# Nanobody substitutions at the surface of an SRPBCC family protein

The target was an SRPBCC family protein from Actinomycetota.

Target sequence: MAGGAVDFAVPAEAAYDFLVDPTQRPRWQSSLRAVELRDGWEPGDPVEAGLRWVDVTWPGLRPRMTLTRAERPGLWAESGEWGAFSADLTLTFTPRAAGCRVLADFEVRAAGRWSPLGRVATVAGVRPVLADLRRAARILGAA

Starting nanobody, numbered sequentially along the chain: EVQLVESGGGLVQAGGSLRLSCVASGITLSKNNMAWYRQPPGNERDWVATIHATFTSYADSVKGRFTVSRDNAKNTLYLQMNSLEPEDTATYYCWDNHQEIWGQGTLVTVSS

Modelled complex:
């Protein structure tokens, strides 16, 4: 498990709604070119656990994504799978007087003999994950 | 000089509608970082809605009844308020997150 916190200058509800929406992901996740929606979900529909989509990365990798928890506005979690790799991201939202603090918990795992690469990817992913969250905070707020 | 000026408030019966406007001067209204807040009598300011580009978000208490929108040609932010309830009585403020400035407010009173 690895992670960190980022302050947002908007209420937890606004931060949650932005970050959980798969159609907004390419705006703040620098590795993503696009997302491909599944199961007929459209922007404006409720975002609930079990929602699936595919992230489309700039190199062309296509992890399958699932929203695993959706407890607005305090917590959401997702899992992604690509080949022998899986990843989990949990965001926890704590209200503050002038916004909220978003805590990220992140882990990458790899199957079998690839297991050490999962641990390396977890450590190496901390900075990019936090950088993406700071980008979201800039989009939504004055920071 | 940068200013936000709200208008459109007034007295309305429960179940009625109002449209609030926030006109920006001295800046080009940002597509990404505008919000509405409200301050009920004797209470703190509460967030109502946020708009940026294609994204909108609402407080639970107003979702489905209020709609935030923006007309960049008129440099104006709107809040359409439908199905108003007495609990919606407040002074409504426009907020620009980039400039970190508030408007002067417009009073909405909802009578039952």
């Amino acid at each position: 498990m690895a992670g960190g916190a980022v302050d947002f200058a908007v209420p937890a509800e606004a931060a949650y709604d932005f970050l959980v929406d798969p159609t907004q992901r390419p705006r703040w996740q620098s590795s993503l070119r696009a997302v491909e929606l599944r199961d007929g979900w459209e922007p404006g529909d409720p975002v609930e656990a079990g929602l699936r989509w595919v992230d489309v990365t700039w190199p062309g990798l296509r992890p399958r994504m699932t929203l695993t928890r959706a407890e607005r506005p305090g917590l959401w979690a997702e899992s992604g799978e690509w080949g022998a790799f899986s990843a989990d991201l949990t965001l926890t939202f704590t209200p503050r007087a002038a916004g909220c603090r978003v805590l990220a918990d992140f882990e990458v795992r790899a199957a079998g003999r690839w297991s050490p690469l999962g641990r390396v990817a977890t450590v190496a992913g901390v900075r990019p994950v936090l950088a993406d969250l700071r980008r979201a905070a800039r989009i939504l707020g004055a920071a | 000089e940068v200013q936000l000026v709200e208008s459109g408030g007034g007295l309305v019966q429960a179940g009625g509608s109002l449209r609030l406007s926030c006109v920006a001067s001295g800046i080009t209204l940002s597509k990404n970082n505008m919000a509405w807040y409200r301050q009920p009598p004797g209470n703190e300011r509460d967030w109502v809605a946020t708009i940026h580009a294609t994204f909108t978000s609402y407080a639970d208490s107003v979702k489905g009844r209020f709609t935030v929108s923006r007309d960049n040609a008129k440099n104006t932010l709107y809040l359409q308020m439908n199905s108003l309830e007495p609990e919606d009585t407040a002074t409504y403020y426009c907020w620009d997150n980039h400039q970190e400035i508030w408007g002067q407010g417009t009073l909405v009173t909802v009578s039952s």

All structures and binding effects here were computed, and none was measured experimentally.

## CDR3 and the tip of CDR2

Step 1, N97S in CDR3, was predicted to be damaging. Binder N97 had hydrogen-bonded to the backbone of target L140, whereas the shorter serine only grazed L140, G141 and A142. Binder H52 gained contact with target I139 and binder F55 lost contact with target Q24. The starting sequence remained the best design so far.

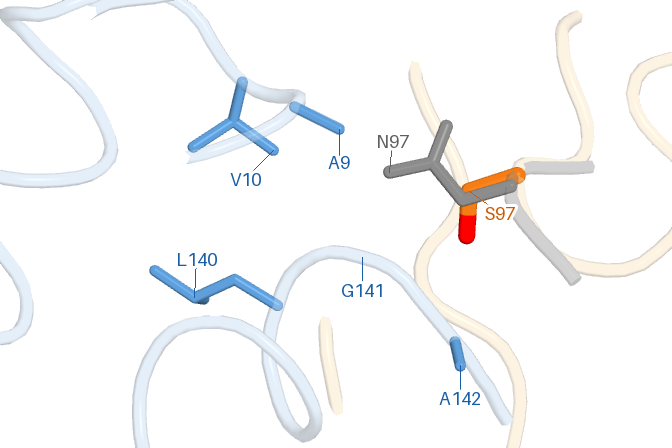
N97S near target L140, G141 and A142, with the old side chain gray, the new one orange and target residues blue. The close-ups each come from a single predicted structure, whose polar contacts are dashed; the text goes by what most predictions agree on, which may be fewer bonds.

Step 2, F55Y in CDR2, greatly reduced predicted binding and was dropped. Binder F55 had rested against target D17, F18, Q24 and L140, all in helices. The tyrosine variant could not be placed reliably, perhaps because its hydroxyl had no room or bonding partner there.

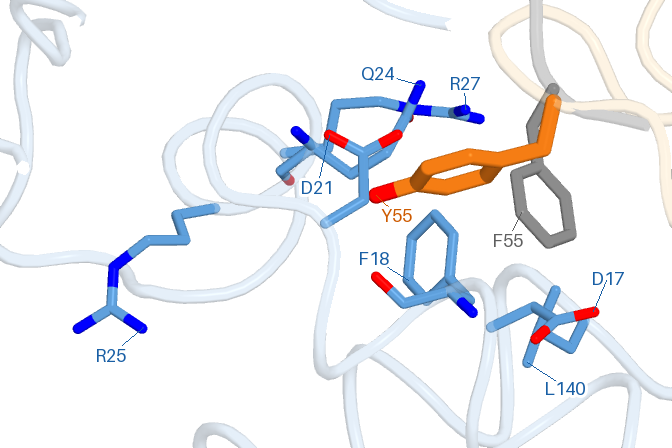
F55Y laid onto the earlier design's pose, near target D17, F18, Q24 and L140.

Step 3, T54K in CDR2, was predicted to be harmful and was not kept. The threonine had brushed target Q24, while lysine found no lasting contact, although binder H52 gained one with target I139. A positive charge near target R27 may have been unfavorable.

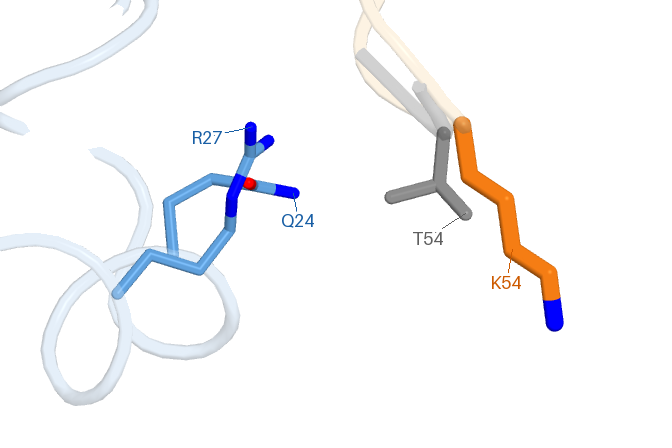
T54K with target Q24 and R27.

Step 4, N97L, gave an expected weaker binder, leaving the starting design in place. Leucine lay against target G141 but, lacking a polar side chain, gave up the hydrogen bond to L140. The new contact apparently did not compensate.

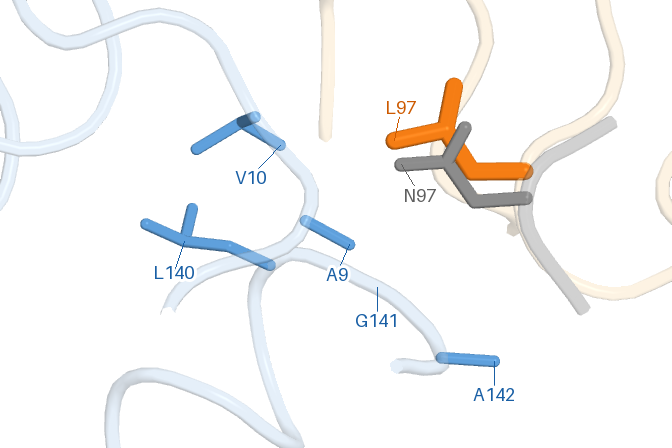
N97L near target L140 and G141.

## The patch around target I139 and L140

Step 5, H52L + N97V + H98N, improved predicted binding and became the best design so far. In CDR2, position 52 exchanged a hydrogen bond to target R27 for nonpolar contact with I139 and L140. In CDR3, V97 lightly met target A9, V10, L140 and G141, and N98 hydrogen-bonded to the backbone of target A142, which histidine had only skimmed. These gains plausibly outweighed the lost bonds, but no one substitution could be credited.

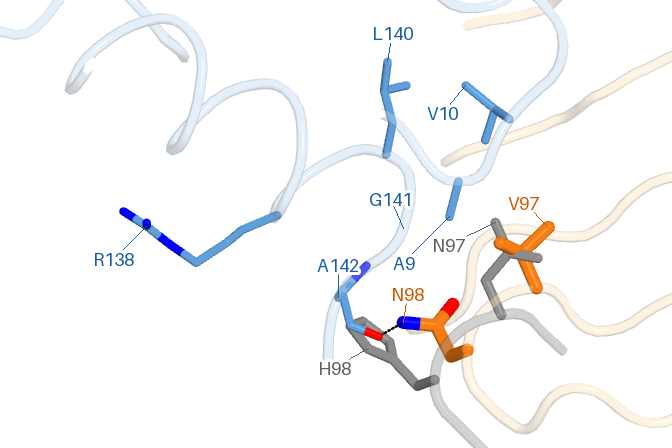
N97V + H98N near target A9, V10, L140, G141 and A142.

Step 6, N33L + L52F + V97P, was predicted to be very damaging and was discarded. Binder N33, in CDR1, had hydrogen-bonded to the backbone of target L140, with L52 against the same residue. No dependable complex emerged, so the lost bond, added bulk and proline's backbone restriction were all possible causes.

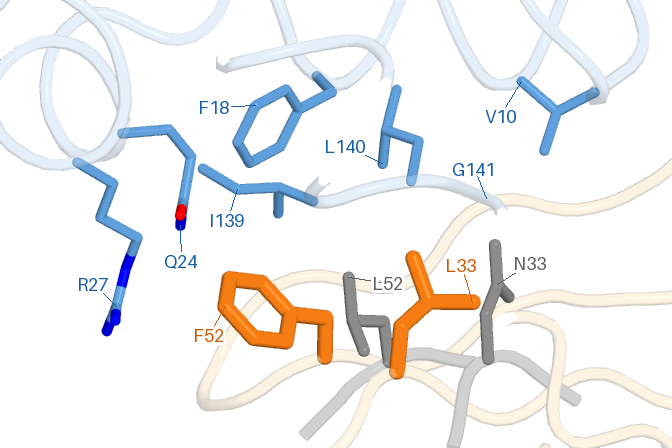
L52F + N33L near target F18, I139 and L140.

Step 7, L52V + A53D, was predicted to be advantageous, and both substitutions were carried forward. The smaller V52 only grazed target R27, I139 and L140. D53 brought a negative charge to the edge of R27, where alanine had made no steady contact. Binder N33 lay less snugly against target L140 but gained a backbone hydrogen bond to I139. Charge pairing or extra room could have helped.

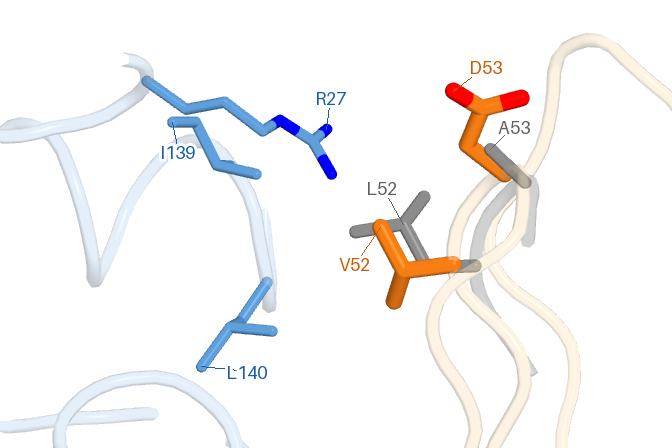
L52V + A53D with target R27, I139 and L140.

Step 8, V52F + N98Q, gave an expected much weaker binder and was set aside. F52 pressed against target F18 and I139. Q98 hydrogen-bonded to the backbone of I139, whereas N98 had by then only skimmed A142 and A143. Binder N33 lost its own bond to I139, though it regained snug contact with L140. The ring may have disturbed this patch despite the added contacts.

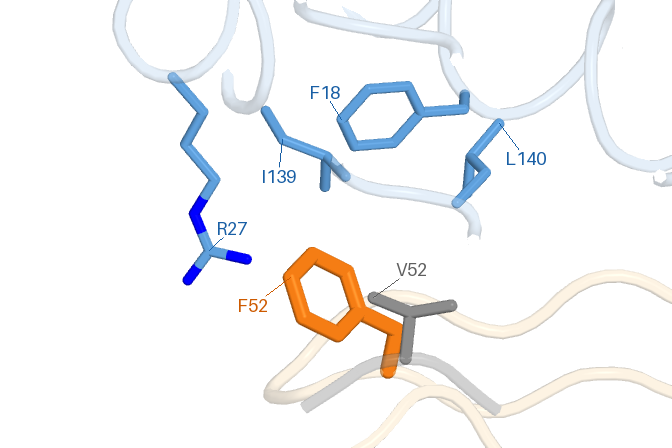
V52F with target F18, R27, I139 and L140.

## CDR2 along the target's helices

Step 9, D53F + S57D, sharply reduced predicted binding, so the step 7 design stayed. Binder S57 had nestled against target A14 and D17, hydrogen-bonding to D17. The variant had no reliable placement. An aspartate at 57 might repel D17, while phenylalanine at 53 removed the negative charge beside target R27.

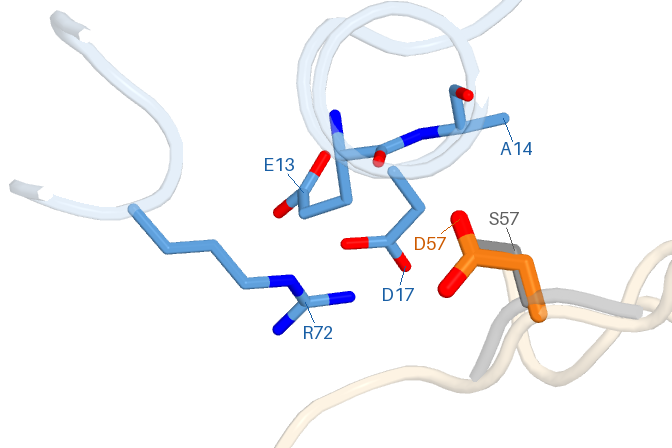
S57D laid onto the earlier design's pose, near target E13, A14 and D17.

Step 10, D53E + F55Y, was predicted to be very harmful and was dropped. Its position on the target was uncertain. Glutamate preserved the charge that had faced target R27, and F55Y had already been damaging alone, so the tyrosine was the likelier cause.

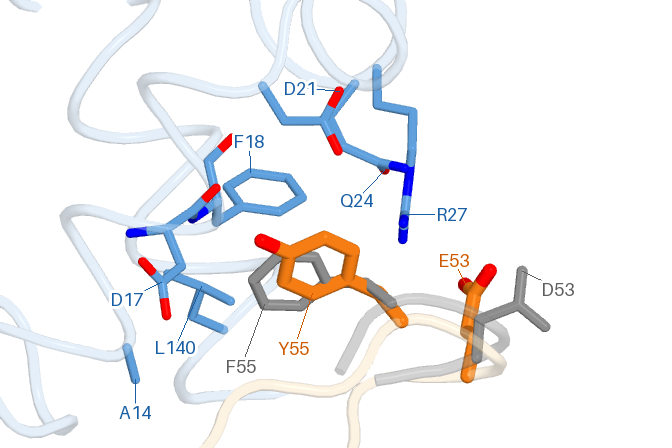
F55Y + D53E near target D17, F18, Q24 and R27.

Step 11, T50I in CDR2, left predicted binding essentially unchanged and was not adopted. Threonine had brushed target A14, and isoleucine brushed both V10 and A14. Such loose contact apparently allowed either a polar or a nonpolar branched side chain.

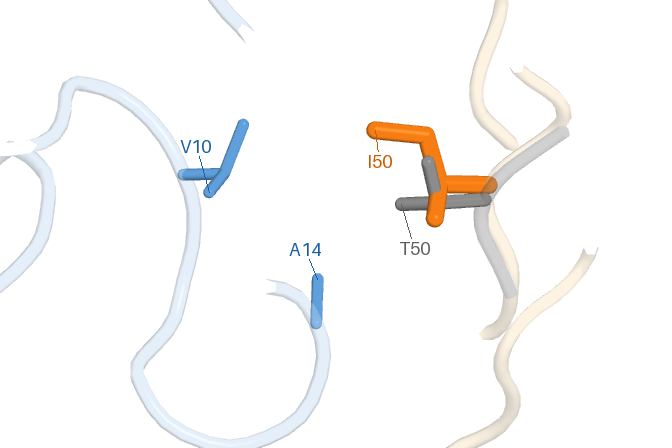
T50I with target V10 and A14.

Step 12, V52F alone, was predicted to be very damaging and was not kept. The ring leaned against target I139, and binder N33 again traded its hydrogen bond to I139 for closer contact with L140. This substitution was therefore enough to cause a loss like that of step 8, probably because the ring was too bulky.

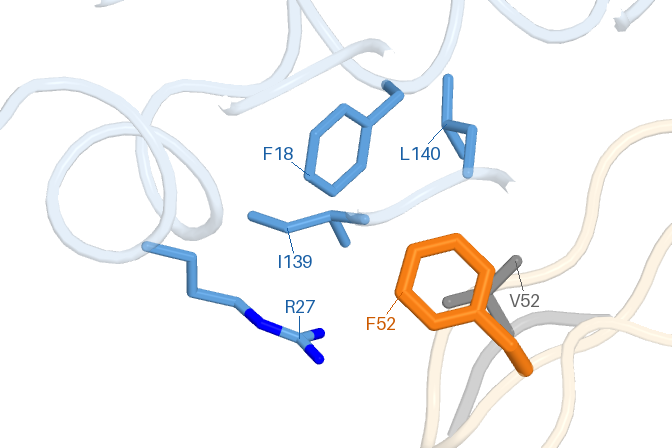
V52F beside target F18, R27, I139 and L140.

Step 13, T50Y + V52I + S57G, gave an expected far weaker binder and was discarded. No trustworthy binding geometry was found. Tyrosine may have crowded target A14, and glycine could not supply serine's hydrogen bond to target D17. The effect of V52I could not be separated.

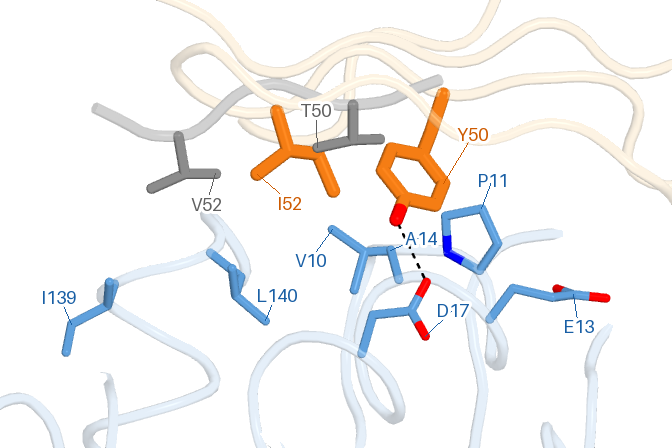
T50Y + V52I near target A14, I139 and L140.

Step 14, T50V + S57K + Y58F, greatly reduced predicted binding and was also dropped, with the complex left unresolved. Valine resembles threonine in shape, and binder Y58 had bonded to target R72 through backbone, which phenylalanine retains. That made lysine the main suspect: its charge suited target D17, but it may have been too long for serine's place.

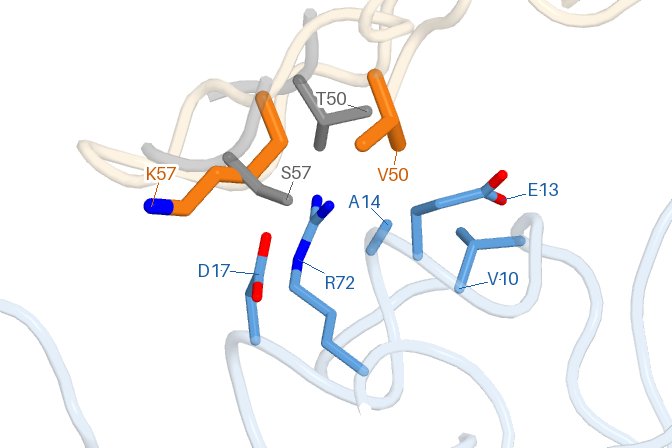
S57K + T50V near target A14, D17 and R72.

Step 15, T50Y + S57P + N98E, was predicted to be very harmful and was not retained. The variant could not be positioned with confidence, leaving the cause open. Proline removed the hydroxyl that had bonded to target D17 and could have distorted CDR2, while tyrosine again added bulk beside target A14.

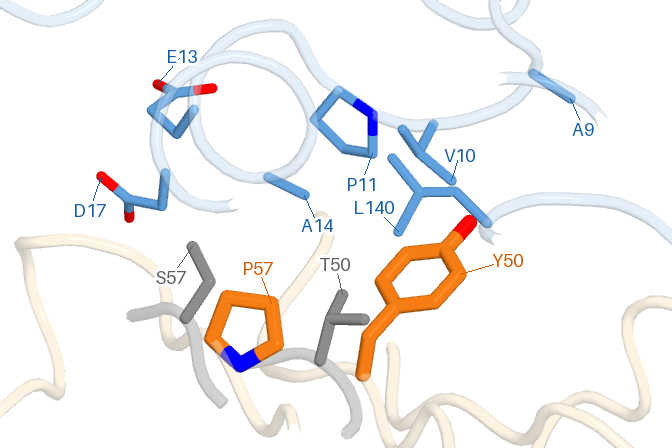
S57P + T50Y near target E13, A14 and D17.

Step 16, F55Y alone on the best design so far, was predicted to be very damaging, so F55 stayed. Phenylalanine had contacted target D17, F18 and Q24, and tyrosine again yielded no reliable complex. Seeing this in two backgrounds suggested that the site had little tolerance for the hydroxyl.

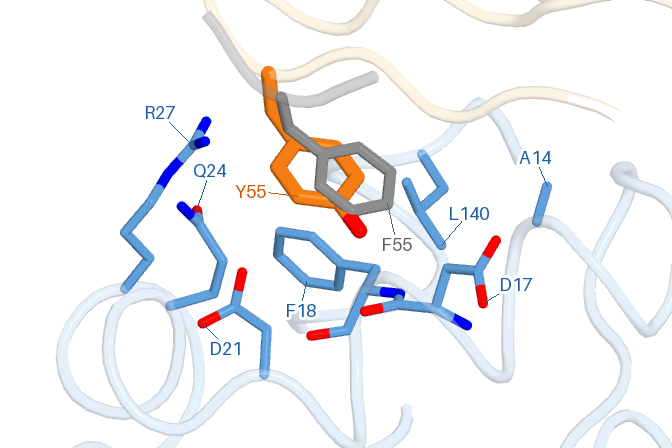
F55Y near target D17, F18, Q24 and L140.

## CDR1 and CDR3 beside target L140 and G141

Step 17, N33V, improved predicted binding and became the best design so far. Asparagine had hydrogen-bonded to the backbone of target I139 and L140. Valine instead sat against L140 and G141, and binder V97 settled onto target loop residues A9 and V10. A compact nonpolar fit seemed to be worth more here than the hydrogen bonds.

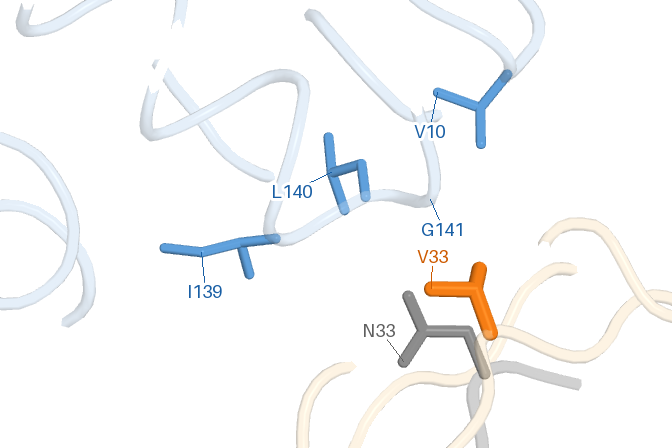
N33V with target V10, I139, L140 and G141.

Step 18, V33Y + V97A, gave an expected much weaker binder and was discarded. The two valines had together covered target A9, V10, L140 and G141, and without them no dependable complex formed. Tyrosine may have overfilled one site, alanine may have underfilled the other, or both.

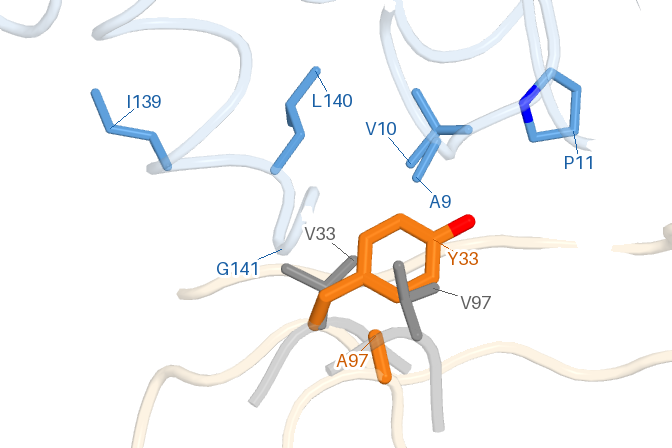
V33Y + V97A near target A9, V10, L140 and G141.

## The interface as a whole

The best design overall came from step 17 and differed from the start by N33V + H52V + A53D + N97V + H98N. It was expected to be a much stronger binder, and its interface was modelled with confidence.

Final nanobody: EVQLVESGGGLVQAGGSLRLSCVASGITLSKNVMAWYRQPPGNERDWVATIVDTFTSYADSVKGRFTVSRDNAKNTLYLQMNSLEPEDTATYYCWDVNQEIWGQGTLVTVSS

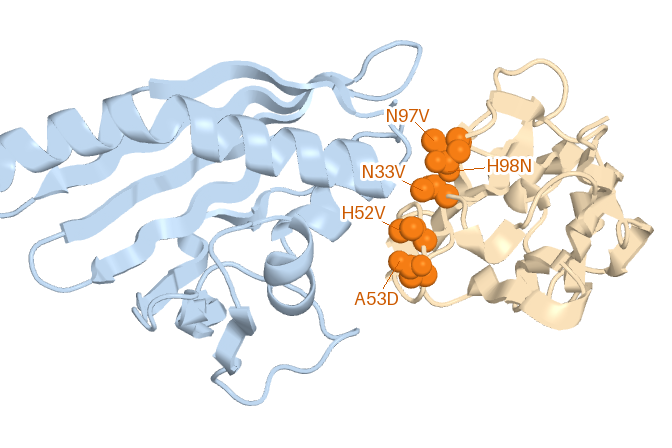
The whole final complex, with the target pale blue, the binder pale orange and side chains that differ from the start as orange spheres.

Around target A9, V10, L140 and G141, the predictions favored compact nonpolar side chains, with valine at binder positions 33 and 97. Only N33V was shown to help on its own. Near target I139, the improved designs had leucine or valine at binder position 52.

Along the helices, they favored binder F55 against target D17, F18 and Q24, and a small hydrogen-bonding S57 at D17, although S57 was only ever replaced alongside other residues. Binder D53 ended in a salt bridge with target R27, and position 50 accepted threonine or isoleucine. In the framework, W47 covered target P11, E13 and A14, and D60 paired with target R72, but neither was varied.

The predictions argued most clearly against tyrosine at binder position 55 and phenylalanine at 52. They also disfavored lysine at 54, and serine or leucine in place of N97. Tyrosine at 33 or 50 appeared only in damaging combinations, making it a less certain thing to avoid.